# Fitting a minibinder to the strands of PNG1

The starting design was an 88-residue minibinder that laid its two strands against the target, PNG1, a de-N-glycosylating enzyme (N-glycanase) from the Fusarium fujikuroi species complex.

Target sequence, possibly a single domain of the protein: MPFSRILSFQDDKWNNPEDSIGTFIGFLRGGRYRCWEAVGPARLAFSELSPDIKNCLETSNIPPADIVSWSIYMVGHTEENAAPEILICSTDSKTRKKLRKLIRDSKIMDKYPGIGLGDVSALPDRPVIRELP

Starting binder: MSYYGIEPKEFDSIDEVLEFLEKRRKYVKENFKSPSLKKEAKYLLEEVKILEKQALKLKKKAKKLGKENQRYEVYMSSLMEEFFKKIR

This is the structural model for those sequences.
Amino acid sequence: MPFSRILSFQDDKWNNPEDSIGTFIGFLRGGRYRCWEAVGPARLAFSELSPDIKNCLETSNIPPADIVSWSIYMVGHTEENAAPEILICSTDSKTRKKLRKLIRDSKIMDKYPGIGLGDVSALPDRPVIRELP
Amino acid sequence: MSYYGIEPKEFDSIDEVLEFLEKRRKYVKENFKSPSLKKEAKYLLEEVKILEKQALKLKKKAKKLGKENQRYEVYMSSLMEEFFKKIR
């Protein structure tokens, strides 16, 4: 089924979504997509991308209109079709779409082909404190 | 600069987490005074409130279990102070 889609991109390192799927968080986009915590390889990729995204936004002249946040998630119709996606979050649709375009135009995402870039009005997970071992 | 990644922050004790949350609350109240930032302030203060509730439960748990060296990781909005200077 989705193998051909993945293979068509060459060097797509997300052929094994199970390596990056963590806890199920919920649904996105009106229930059409499932969303999981991103762990393992996807989390590592985010740790490399996030500083570049931050710098890109810090050096932009886009006026602040709203709070903006972002994180990485595994998103898909099924676990087998899930792929990593960075979600830009702001309650202001105009702001989050402008920032999404800015990041896409910067080519930062080219470091990790196959990681998507989307936007949402609220991040799917909640603020949380975790005990460390 | 005012954009946020969710960036985990590690703490060596629950008291450090509570202190951090109080500093965050004061920062938001001081720097989000403009009426144009009312929604943002509400969002950030609610985030602090949710985390404080969790922290107090974890403090009770750590005390009950005698875990003096328990460390914690906090996931919340990351703020950049320089961005918010531009909207004053």

The binder's strand 1 paired through its backbone with the target's V68 and W70, while strand 2 ran along the target's tail, from V128 to L132. The binder's helix 2 covered that tail from P127 to E131 and also reached the target's I67.

Every structure and every statement about binding here comes from computational prediction, not measurement. Each mutant was compared with the parent sequence, meaning the best design up to that point.

## The binder's N-terminal end

The S2L mutant was predicted to bind about as well as the starting design. In the loop before strand 1, the binder's serine had only grazed the target's D66 and V68. The pose shifted, and leucine found no lasting contact for its larger hydrophobic surface.

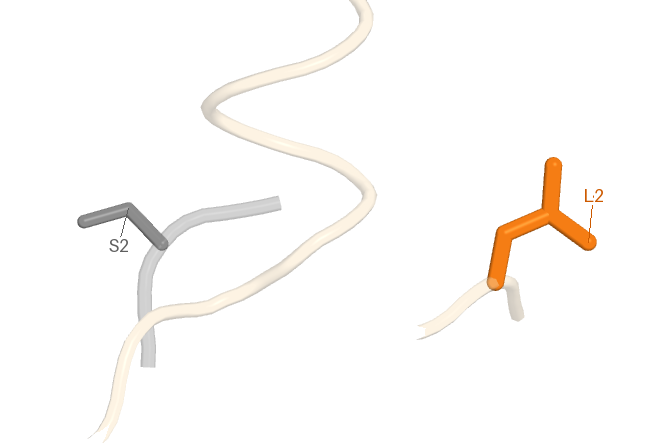
S2L, with the old binder laid onto the new pose and no target residue near enough to draw; close-ups show old side chains in gray, new ones in orange and target residues in blue. These views use one predicted model apiece and draw its polar contacts as dashes; the text follows the consensus of the predictions, so the two can differ.

Y4F and G5Q, made together in strand 1, left the modelled interaction essentially unchanged. The binder's Y4 had rested on the target's I67 and hydrogen-bonded to the V68 and W70 backbone, whereas F4, in a shifted pose, only skimmed the target's strand. Glutamine reached the target's F46, which glycine had not. Gains and losses may have cancelled, and the parent sequence stayed.

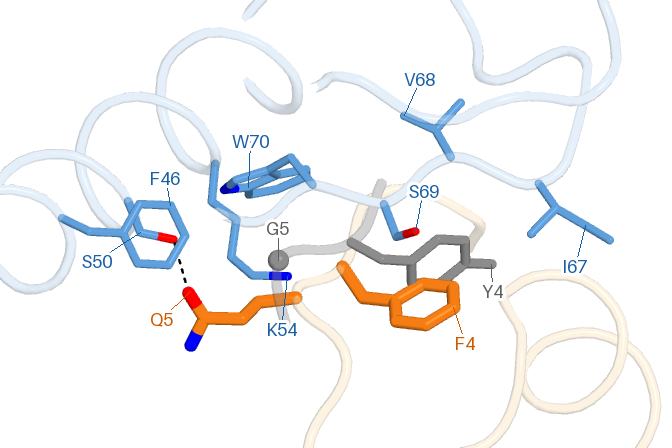
Y4F and G5Q, with the target's F46, I67 and V68 through W70.

With Y3I, predicted binding again held level. The binder's tyrosine had lain against the target's L57 and V68, while the smaller isoleucine just brushed V68 and S69 as the pose moved. The ring apparently contributed little in this arrangement, and the mutation was not kept.

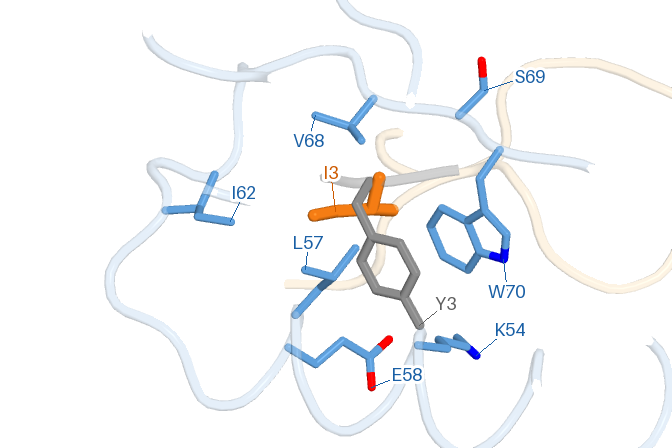
Y3I, with target residues including L57, V68 and S69.

## Along the target's tail

E73R, in strand 2, was predicted to bind better. Like the glutamate, the binder's arginine paired with the backbone of the target's R130 and touched L132, but it added a salt bridge to the target's E37. A positive charge plausibly suited this acidic neighbor.

The pose also shifted, bringing new hydrogen bonds from the binder's Y75 to the target's E37, from the binder's Y3 backbone to the target's K54, and from the binder's K39 to the target's A65 backbone. The gain may therefore have been spread across the interface. This mutant became the parent sequence.

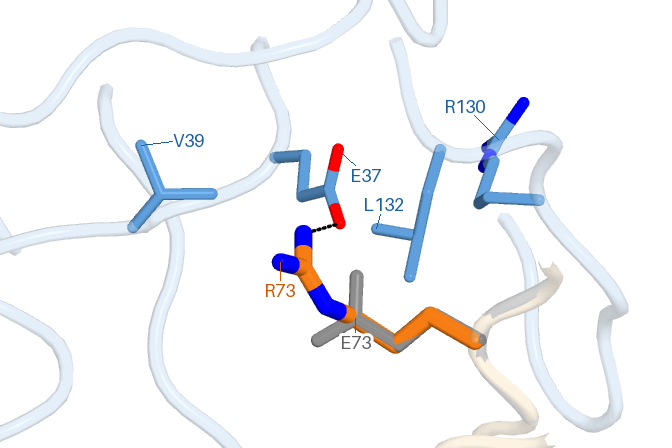
E73R, with the old binder laid onto the new pose, beside the target's E37, R130 and L132.

The modelled interaction became far weaker with Y75M. The binder's tyrosine had lain against the target's E37 and V128, hydrogen-bonding to E37 and pairing with the V128 backbone. Methionine offers neither a flat ring nor a hydroxyl, a likely reason for the loss, though the mutant could not be placed reliably enough to check. Y75 stayed.

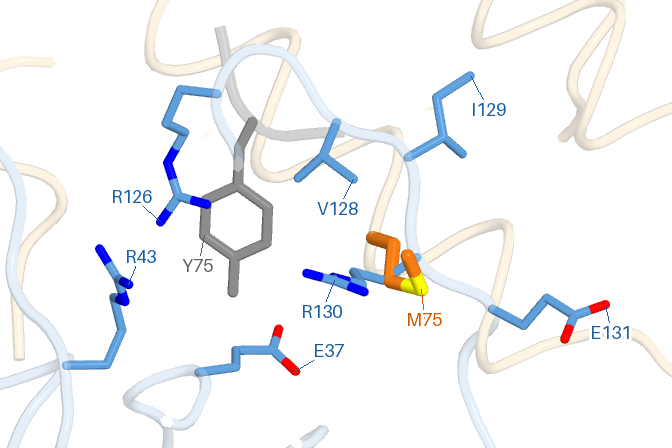
Y75M laid onto the parent's pose, with target residues including E37, R43 and V128.

E47K, in helix 2, was also predicted to bind much worse and was discarded. The binder's glutamate had sat against the target's P127, and the lysine mutant had no dependable pose. That contact alone did not explain the drop, but a positive charge may have been unwelcome so near the target's R126.

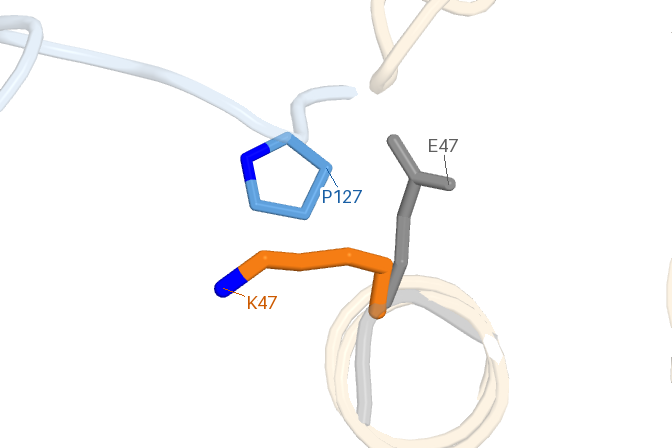
E47K laid onto the parent's pose, next to the target's P127.

## Around the target's loop from P64 to I67

S2D made the modelled interaction weaker. In the parent's pose, the binder's S2 now touched the target's P64 and I67 and paired with the V68 backbone. Aspartate kept the I67 and V68 contacts but lost P64, and the binder's Y3 and K39 lost contacts too. A carboxylate probably fitted poorly on this nonpolar patch beside the target's acidic D66, and the mutation was dropped.

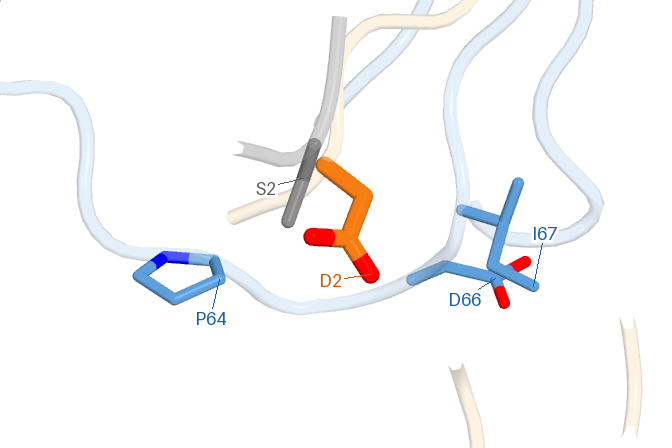
S2D, with the target's P64, D66 and I67.

A mutant combining S2N and R73E was predicted to bind worse than the parent sequence, which remained in place. The binder's N2 held the backbone bond to the target's V68 but left P64 and I67. At binder position 73, the salt bridge to the target's E37 gave way to a meeting of negative charges. Both changes looked unfavorable, and their shares could not be separated.

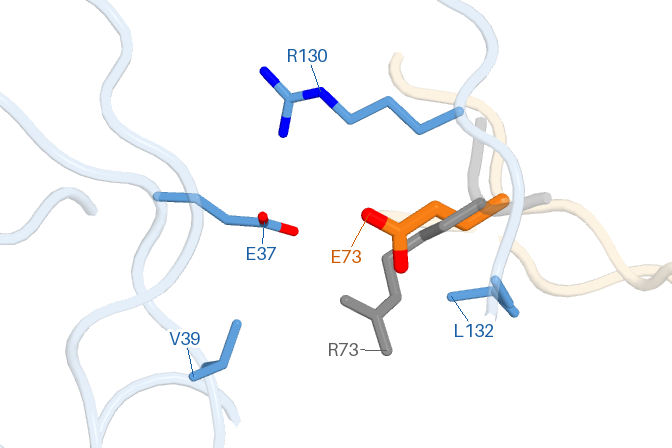
R73E, with the target's E37, V39, R130 and L132.

Predicted binding fell sharply for K39R with A55S, both in helix 2. The binder's K39 had hydrogen-bonded to the target's A65 backbone and leaned on I67, while its A55 had scarcely reached the target's I129. Arginine kept the charge in a bulkier form and serine added polarity, but with no trustworthy pose, neither could be singled out. Neither was kept.

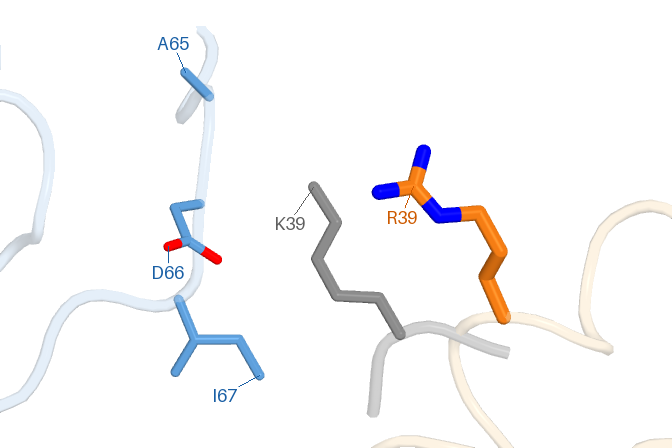
K39R laid onto the parent's pose, with the target's A65, D66 and I67.

The K39H mutant was expected to bind worse and was set aside. The binder's histidine made no stable contact with the target, giving up lysine's hold on A65 and I67. Being shorter and mostly uncharged, it probably could not replace a flexible chain with an amine at its tip.

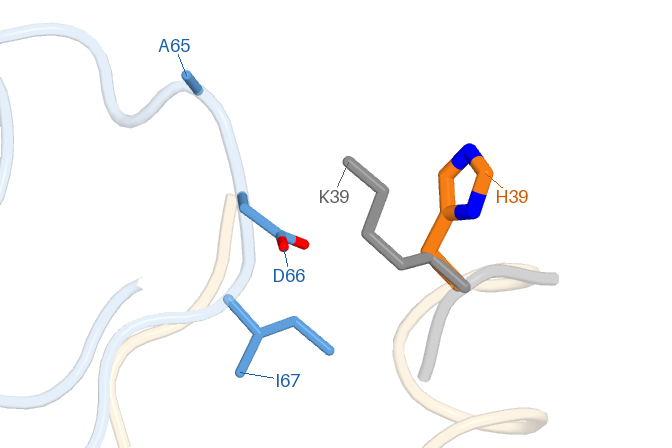
K39H, with the target's A65, D66 and I67.

S2L, this time on the parent sequence carrying R73, strengthened the modelled interaction and was carried forward. The binder's leucine had the same partners as serine: the target's P64 and I67, plus the V68 backbone. It presumably covered those nonpolar side chains more fully. The same mutation had made no difference in the starting design, where position 2 was not yet seated on this patch.

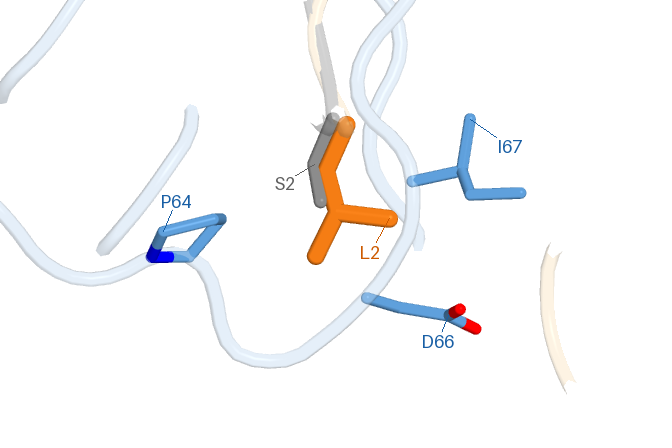
S2L, with the target's P64, D66 and I67.

## Strand 1 and the neighboring helix

Y4F on its own was predicted to bind better, giving a new parent sequence. In the preceding pose, the binder's Y4 had offered only backbone bonds to the target's V68 and W70. Phenylalanine kept these and settled against I67 and S69, while the binder's E7 gained a salt bridge to the target's R43. Without a hydroxyl to accommodate, the ring may have nestled more easily. Its earlier test had included G5Q and a different pose, either of which could have hidden a benefit.

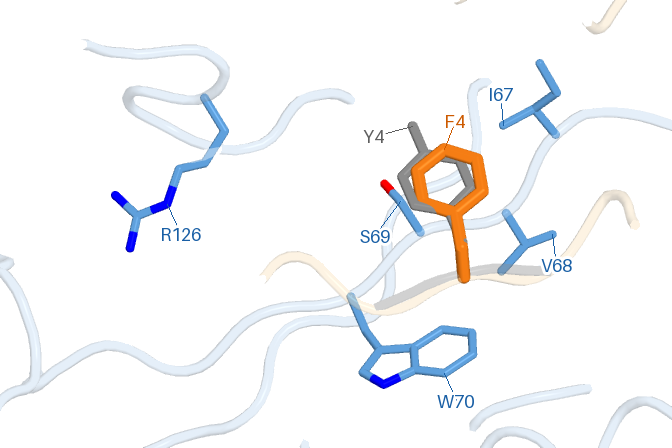
Y4F, with the target's I67 through W70 and R126.

Together, P8Q in strand 1 and Y43F in helix 2 made the modelled interaction stronger, and both joined the parent sequence. The binder's Q8 had less contact with the target's R43 than proline had, and the binder's F43 rested on the target's I67 just as tyrosine had. The binder's I6 gained packing against the target's W70 and L123, while its E7 lost the recent salt bridge. Closer nonpolar packing might account for the gain, but neither mutation was tested alone.

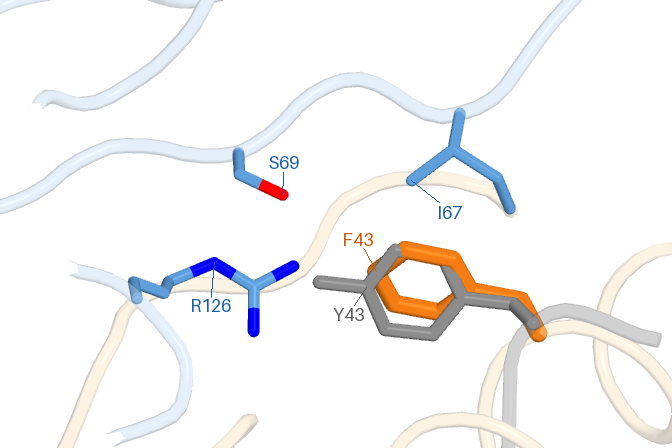
Y43F, with the target's I67, S69 and R126.

The L2S mutant was predicted to bind far worse, so leucine stayed. The binder's serine preserved the backbone bond to the target's V68 but lost both P64 and I67. This supported the idea that, in this pose, backbone pairing needed a hydrophobic side chain alongside it.

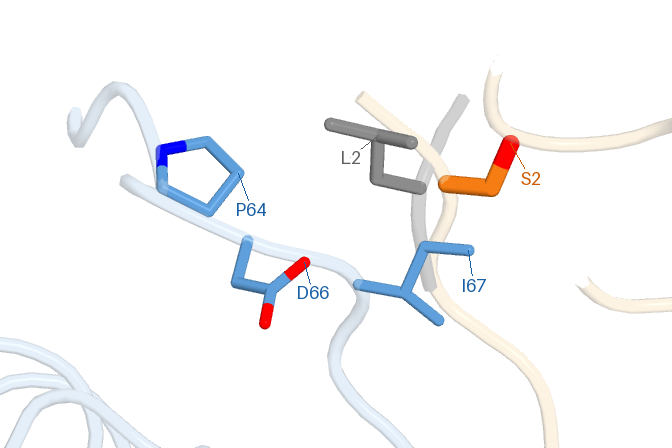
L2S, with the target's P64, D66 and I67.

G5M greatly weakened the modelled interaction and was not retained. The binder's glycine had made only glancing contact with the target's S50 and W70, and methionine pressed against both, as well as F46. However, the binder's L2 came off the target's P64 and its I6 lost packing on W70. The added bulk may have pushed the strand out of place. Glutamine had been tolerated here, but alongside Y4F and in a different pose.

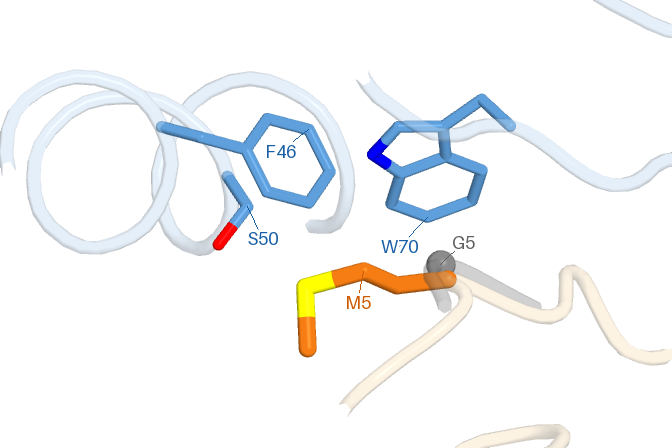
G5M, with the target's F46, S50 and W70.

For Y3I combined with I50L, predicted binding was much weaker, and the parent sequence stood. By now the binder's Y3 lay among the target's L57, E58, P64, V68 and W70, with hydrogen bonds to K54 and the I62 backbone. Isoleucine lost those bonds along with P64 and V68. In helix 2, the binder's L50 failed to keep isoleucine's contact with the target's P127. Y3 had been dispensable when it touched less of the target, but I50L could also have caused this decline.

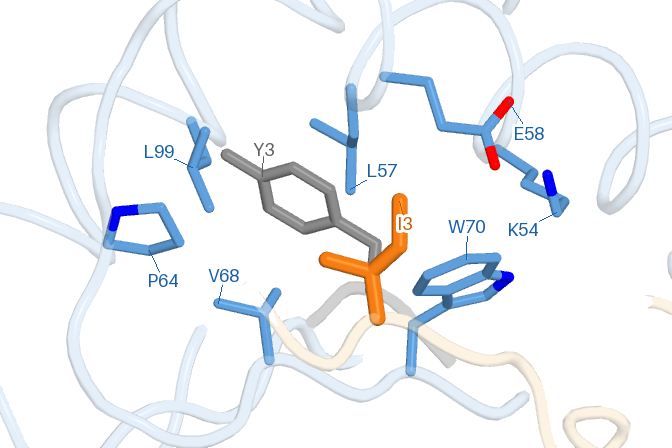
Y3I, with target residues including K54, L57, E58, P64, V68 and W70.

The F4Y mutant was predicted to bind far worse, and phenylalanine was retained. Either residue at this binder position touched the target's I67 and paired with V68 and W70, so the local contacts did not explain so large a change. The binder's K39 did lose its bond to the target's A65, hinting that the hydroxyl disturbed the fit nearby.

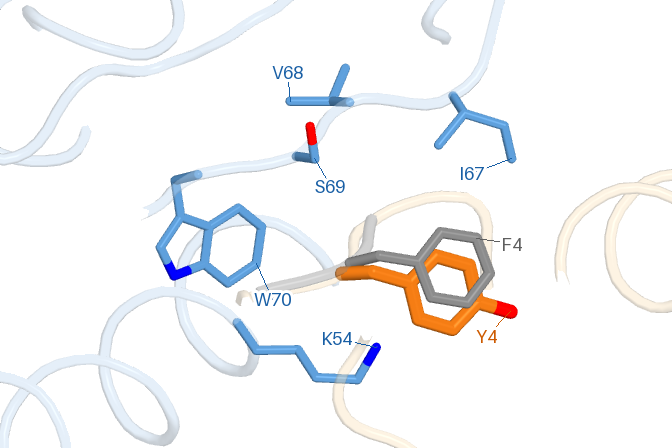
F4Y, with the target's K54 and I67 through W70.

## The whole interface

The best design carried S2L, Y4F, P8Q, Y43F and E73R. It was predicted to bind far better than the starting design, with a confidently modelled interface.

Final binder: MLYFGIEQKEFDSIDEVLEFLEKRRKYVKENFKSPSLKKEAKFLLEEVKILEKQALKLKKKAKKLGKENQRYRVYMSSLMEEFFKKIR

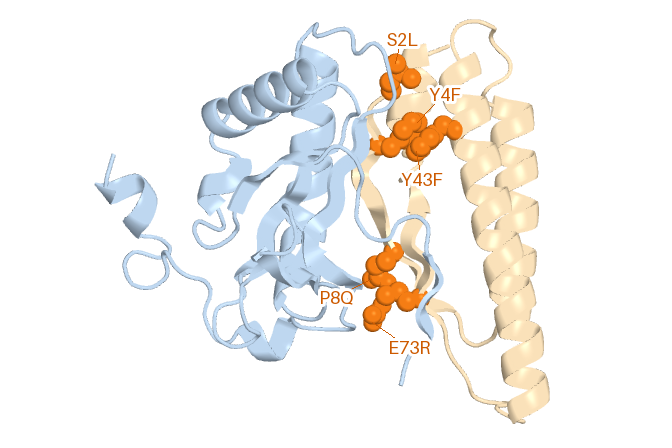
The final complex, with the target in pale blue, the binder in pale orange and side chains that differ from the start as orange spheres.

## What this target wants from a binder

The predictions favored backbone pairing with both exposed target strands, at V68 and W70 and at V128 and R130. In the final pose, the target's P64 and I67 suited nonpolar partners, with leucine at binder position 2 and phenylalanine at 4. The binder's Y3 sat among the target's L57, P64 and W70, and its K39 reached the target's A65 backbone. The binder's Q8 and F43 were favored only as a pair.

Beside the target's E37, the models preferred arginine at binder position 73 and tyrosine at 75. They also preferred glutamate at binder position 47, which ended in a salt bridge with the target's R126. The binder's L51, Q54, L58, Y72 and V74 lined the target's I129 in both the starting and final designs, though none was varied.

Once this pose was established, the predictions went against polar residues at binder position 2, a hydroxyl on the ring at 4, methionine at 5 or 75, histidine at 39 and lysine at 47. Several of these preferences depended on how the binder sat, so a mutation that looks neutral in one pose can be worth testing again in another.